# A nanobody against an archaeal nucleotidyl transferase domain

The surface this nanobody covered combined an acidic stretch, exposed strands with a hydrophobic patch, and a polar loop leading into a helix. It belonged to an archaeal polymerase nucleotidyl transferase domain-containing protein.

Target sequence: MEKQMKEGGILAIQKTGNVSFYTASRSEKYLLEKKLYNIRQLHESGLIEYIRIELSNPAIVLFGSYARGEDTEESDIDIYIETPSKNKAVLAKYEKQLKRKIQVFQHKNIKEITNLHLANNIINGLTLNNYIEVFT

Starting nanobody: EVQLVESGGGVVQPGGSLRLSCVASRISLSDAVIAWYRQTPGNQRDWLATIYDGDSTNYADSVKGRFTVSRDNAKNTVYLQMNSLRPEDTALYYCRDFGYGYWGQGTLVTVSS

A model of the two together, with the target as the first chain:
């Protein structure tokens, strides 16, 4: 399904053979509108509410290209969940609805992540529910 | 400059095995979160497997039991061992790093009789 974001962005047309493709400019305004659209899609799918209920109101942080509005159709949705719960969310329904793999990083706290670049990506992500404590 | 490079692709008969390598320059893979994907012409990339910074793993149903991801810290390499290969496994295979967000350029696997 083709997505068009003409308000607040710049669309460029690329032609490949007999098929015309719309590509959006990576302007600052486009990136903002894309990330807002992405956030809305996550909420409207019911994913955020489901995780909130299933894992007892955890911190939920969206990071990676989907959070920055830099995603392509091939990009995953990268989510960090901070919870003491050992339960895991069942995501297949939402992956089908969103037509994307959802990559989940679930820990009791951010300090359990040993890869500091990954931890920085998460810390600089978009908090969609509750909050994370980075310093104690 | 940092690059991920996949290698080990090739032509193999159905039922055969291959081991792919993901090697990084200038970054350590010892605690990297690395995922493998594949792509066929005209289709989006499909996620296959992930190895996490604690060496736990997760697999797509389509490859579970046939593919194994592993890490060799001495060689700064993440592997994808592919067994019991089928013609539908023919694809371009990529590795992705979640820390830096880098992708490799891909290595081609062809499974044909």

Nothing here was measured: every structure and every effect was predicted. Numbering runs sequentially along each chain, without an antibody scheme. Each variant carried swaps in the nanobody and was compared with the parent, the best design up to that point.

## F98L

In CDR3, F98 lay against the target's D78, Q103 and F105, its backbone hydrogen-bonded to N121. With leucine there, the design was far less likely to bind, by the model. No reliable pose emerged, perhaps because leucine could not replace the broad, flat ring.

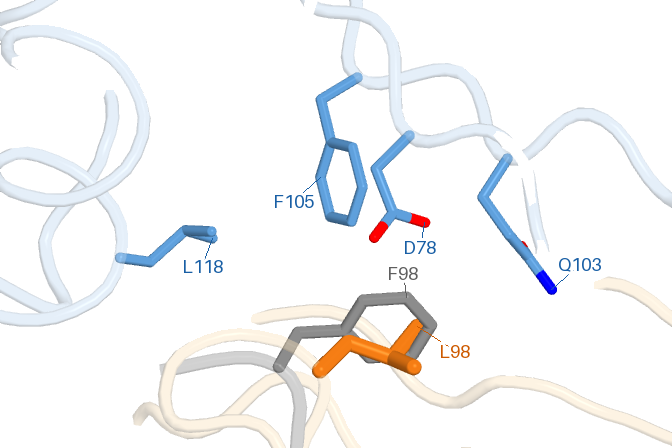
F98L overlaid on the parent's pose near target D78, Q103, F105 and L118, with the old side chain gray, the new orange and target residues blue. In every panel, a dashed line is a polar contact in that particular model; the text follows the consensus of the predictions, so the two can differ.

## V33L/D53M/G99S

V33 in CDR1 touched the target's F105 and L118, while D53 in CDR2 hydrogen-bonded to its T114 backbone and the backbone of G99 in CDR3 to its N121. The model judged this variant much less likely to bind. Its placement was uncertain, and no single swap could be blamed.

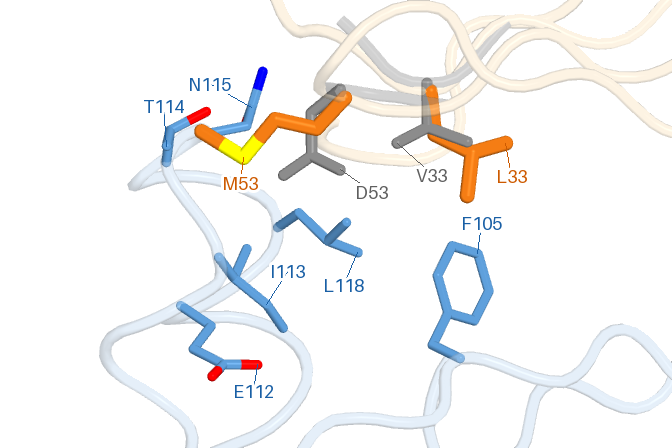
D53M and V33L overlaid on the parent's pose near target F105, T114 and L118.

## D31N

D31 in CDR1 rested on the target's N115, hydrogen-bonding through both backbone and side chain. Asparagine made binding more likely, by the model, and this variant became the parent. N31 kept those contacts and added a hydrogen bond to the target's T114 backbone, plausibly because an amide can donate where a carboxylate only accepts.

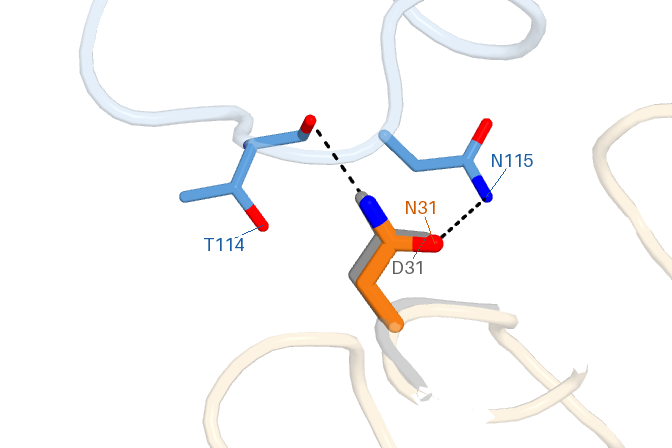
D31N beside target T114 and N115.

## A32S/G54D/D55G

A32 in CDR1 only grazed the target's N115, and G54 and D55 in CDR2 made no lasting contact. Binding became far less likely in the prediction, with no dependable pose. The contacts offered no explanation, though altered loop shape was a possibility.

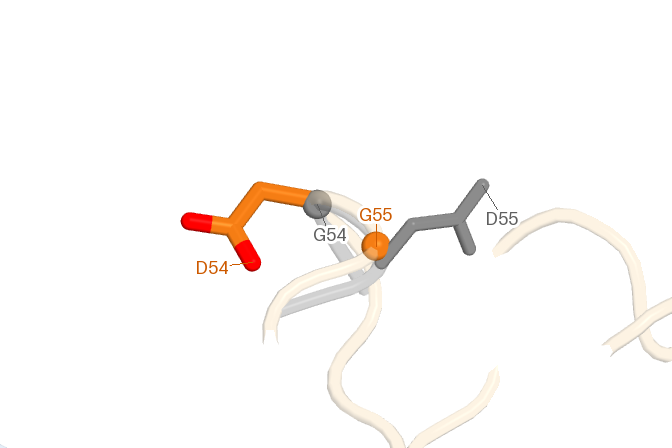
G54D and D55G overlaid on the parent's pose, with no target residue close enough to draw.

## G101D

G101 in CDR3 had no consistent partner on the target. The aspartate variant was more likely to bind, by the model, and was carried forward. D101 formed a salt bridge with the target's R68, apparently using a positive charge that glycine could not reach.

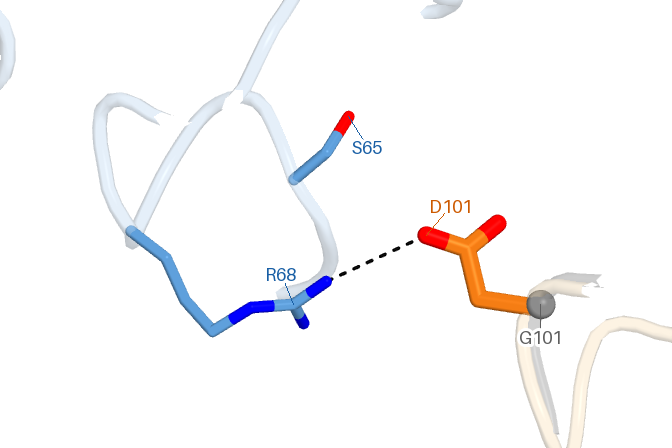
G101D near target S65 and R68.

## Y52N/G54D/Y100T

Y52 in CDR2 leaned on the target's F105, G54 remained out of contact, and Y100 in CDR3 touched and hydrogen-bonded to the target's H117. Together, the swaps raised the predicted likelihood of binding, and all three joined the parent.

N52 merely brushed F105, D54 found no partner, and T100 touched H117 without the hydrogen bond. Meanwhile, D101 gained a hydrogen bond to the target's N121. CDR3 may have settled better, but no swap could be credited alone.

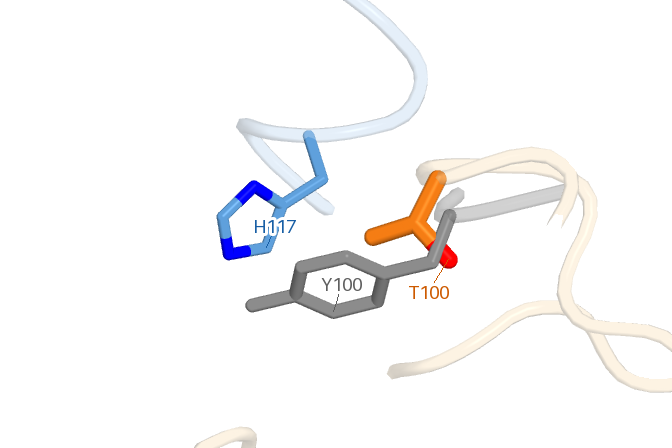
Y100T beside target H117.

## N31D

N31 engaged the target's N115 and the backbone of T114. Returning to aspartate left the design less likely to bind, by the model, so asparagine stayed. The N115 contacts survived but the T114 bond vanished, supporting the idea that a donor mattered here.

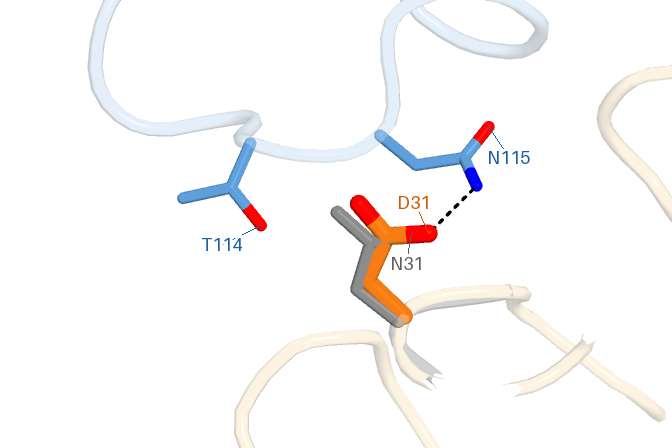
N31D beside target T114 and N115.

## F98L

In the updated parent, F98 still covered the target's D78, Q103 and F105. Leucine again made binding far less likely in the model. No trustworthy pose appeared, suggesting that the gains elsewhere could not make up for the ring.

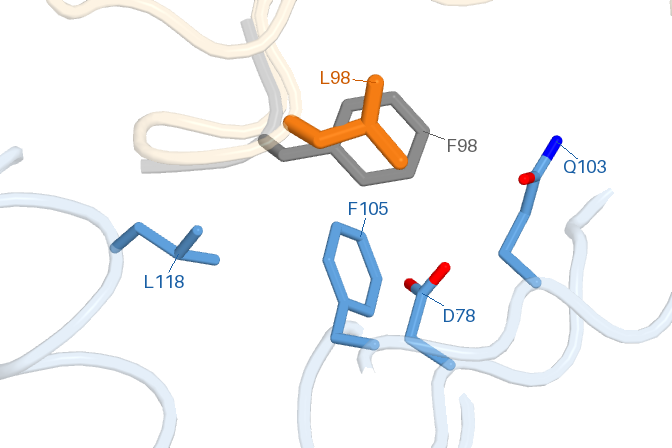
F98L near target D78, Q103, F105 and L118.

## F98T

Threonine next replaced the same ring on the target's strands. By the model, this variant was much less likely to bind. It could not be placed reliably; like leucine, this smaller side chain probably left the patch poorly covered.

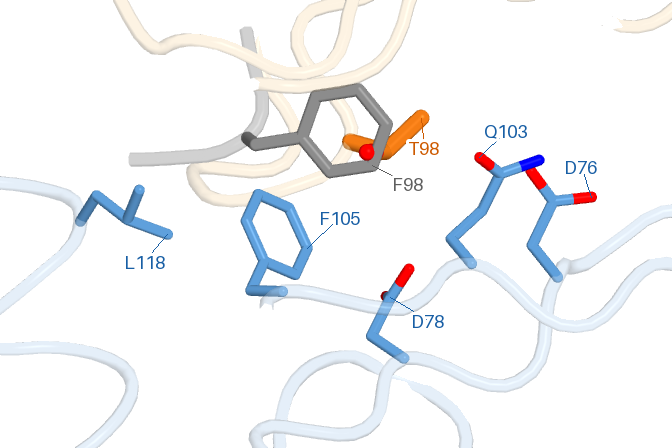
F98T near target D78, Q103, F105 and L118.

## G99Q

G99 now lightly touched the target's N115, H117, L118 and N121. Glutamine sharply lowered the predicted chance of binding.

Yet Q99 lay against N115 and H117, hydrogen-bonded to N115, and bonded to N121 through its backbone. Nearby, D101 lost its own bond to N121. The added side chain may have disturbed a closely fitted loop, outweighing the new contacts.

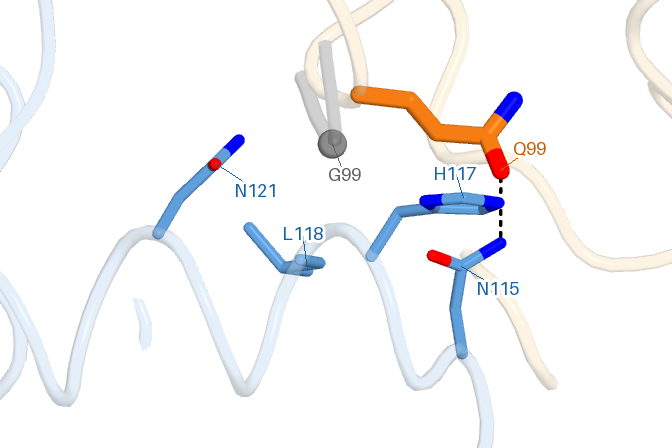
G99Q among target N115, H117, L118 and N121.

## D101L

D101 paired with the target's R68 and hydrogen-bonded to N121, despite the like charge of target D78 nearby. The leucine variant was far less likely to bind, by the model. Its pose was unresolved, presumably because a hydrocarbon could supply neither polar interaction.

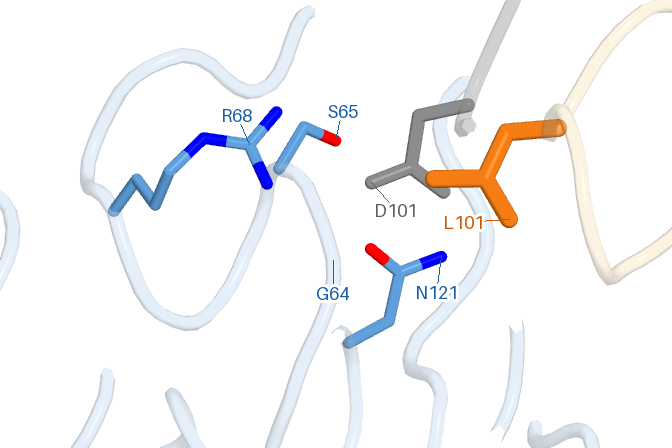
D101L near target S65, R68 and N121.

## F98S/G99L/D101S

These swaps replaced the ring on the target's strands, the glycine near its L118 and the aspartate paired with its R68. The model found binding much less likely and gave no convincing pose. Lost packing, crowding and lost charge could each have contributed.

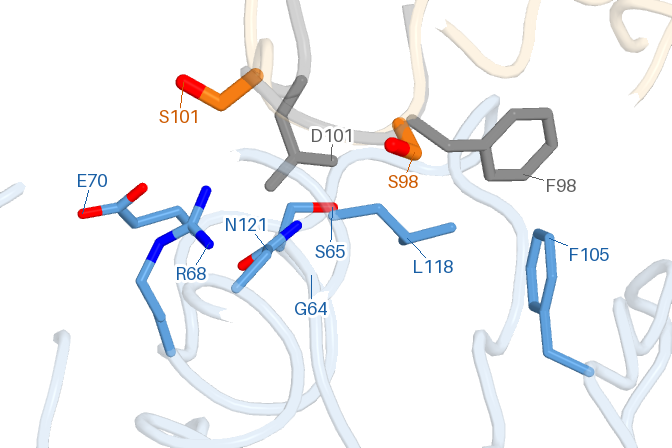
F98S and D101S overlaid on the parent's pose near target R68, F105, L118 and N121.

## V33R

V33 sat against the target's hydrophobic F105 and L118. With arginine, the modelled likelihood of binding fell steeply.

R33 kept F105 but lost L118, and D53 lost both its hydrogen bonds to the target's T114, although N31 gained one. In the framework, Q44 came to rest on target E74, and R45 traded a backbone hydrogen bond to E74 for a salt bridge. A long, charged side chain seemed to fit the patch badly and shift the interface.

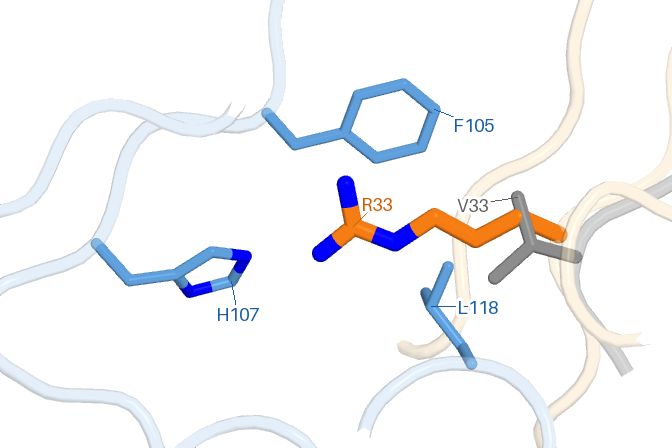
V33R near target F105, H107 and L118.

## F98S/T100Q/D101Q

F98 covered the target's strands, T100 touched its H117, and D101 engaged its R68 and N121. This combination was far less likely to bind, by the model, and had no settled pose. Losing both ring and charge was a plausible cause, leaving the effect of T100Q unknown.

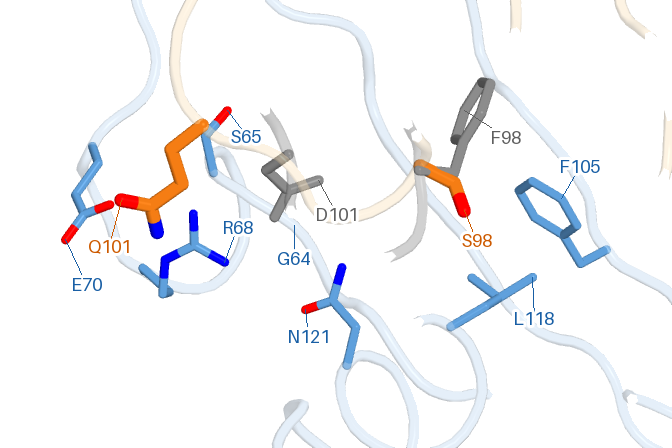
F98S and D101Q overlaid on the parent's pose near target R68, F105, L118 and N121.

## R96Q

R96 in CDR3 formed salt bridges with the target's D76 and D78. Glutamine made the design much less likely to bind in the prediction. No credible pose remained, probably because a shorter, neutral amide could not balance two carboxylates.

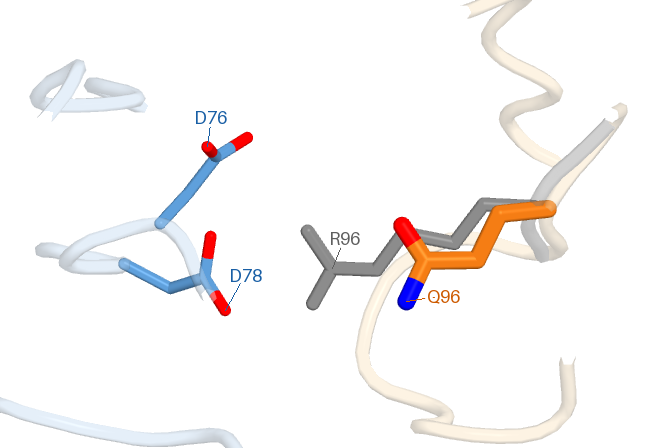
R96Q overlaid on the parent's pose near target D76 and D78.

## D53W/G99S/T100S

D53 made two hydrogen bonds to the target's T114, G99 skimmed the region around its L118, and T100 touched its H117. By the model, this variant was far less likely to bind.

W53 spread over the target's H107, E112, I113 and L118 and hydrogen-bonded to the E112 backbone. S99 touched H117 and L118, its backbone bonding to N121, while S100 lost contact. The nanobody's N31 lost hydrogen bonds to T114 and N115, and D101 lost its bond to N121. New bulk may have displaced the polar network, though the swaps could not be separated.

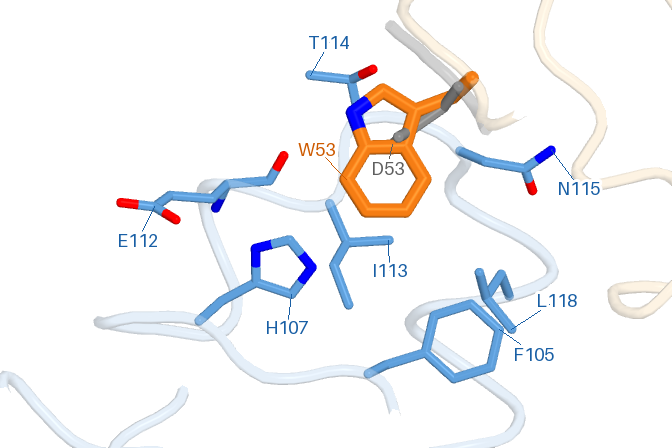
D53W near target H107, E112, I113, T114 and L118.

## The design carrying D31N/Y52N/G54D/Y100T/G101D

The best design overall carried these five swaps. By the model, it was far more likely to bind than the start, and its interface was confidently predicted.

Final nanobody: EVQLVESGGGVVQPGGSLRLSCVASRISLSNAVIAWYRQTPGNQRDWLATINDDDSTNYADSVKGRFTVSRDNAKNTVYLQMNSLRPEDTALYYCRDFGTDYWGQGTLVTVSS

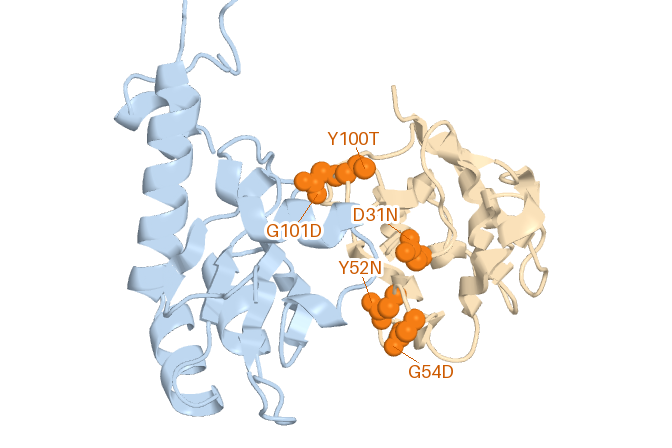
The whole final complex, target pale blue and nanobody pale orange, with side chains that differ from the start as orange spheres.

## What this target wants

The predictions favored a CDR3 with an aromatic ring between two opposite charges: R96 for the target's D76 and D78, F98 for its strands around F105, and D101 for its R68 and N121. They also favored an amide at nanobody position 31 for the target's T114–N115 loop, compact hydrophobic V33 against its F105 and L118, and glycine at nanobody position 99.

The nanobody's D53 held target T114 and its T100 touched H117, but neither position was tested alone. Framework Y37, Q39, Q44, R45 and W47 contacted the target's acidic loop and K101 and were never varied.

The predictions argued against shrinking F98, neutralizing R96 or D101, returning N31 to an acid, or putting long side chains at nanobody positions 33 and 99. Extra contacts did not help when existing hydrogen bonds were lost along the way.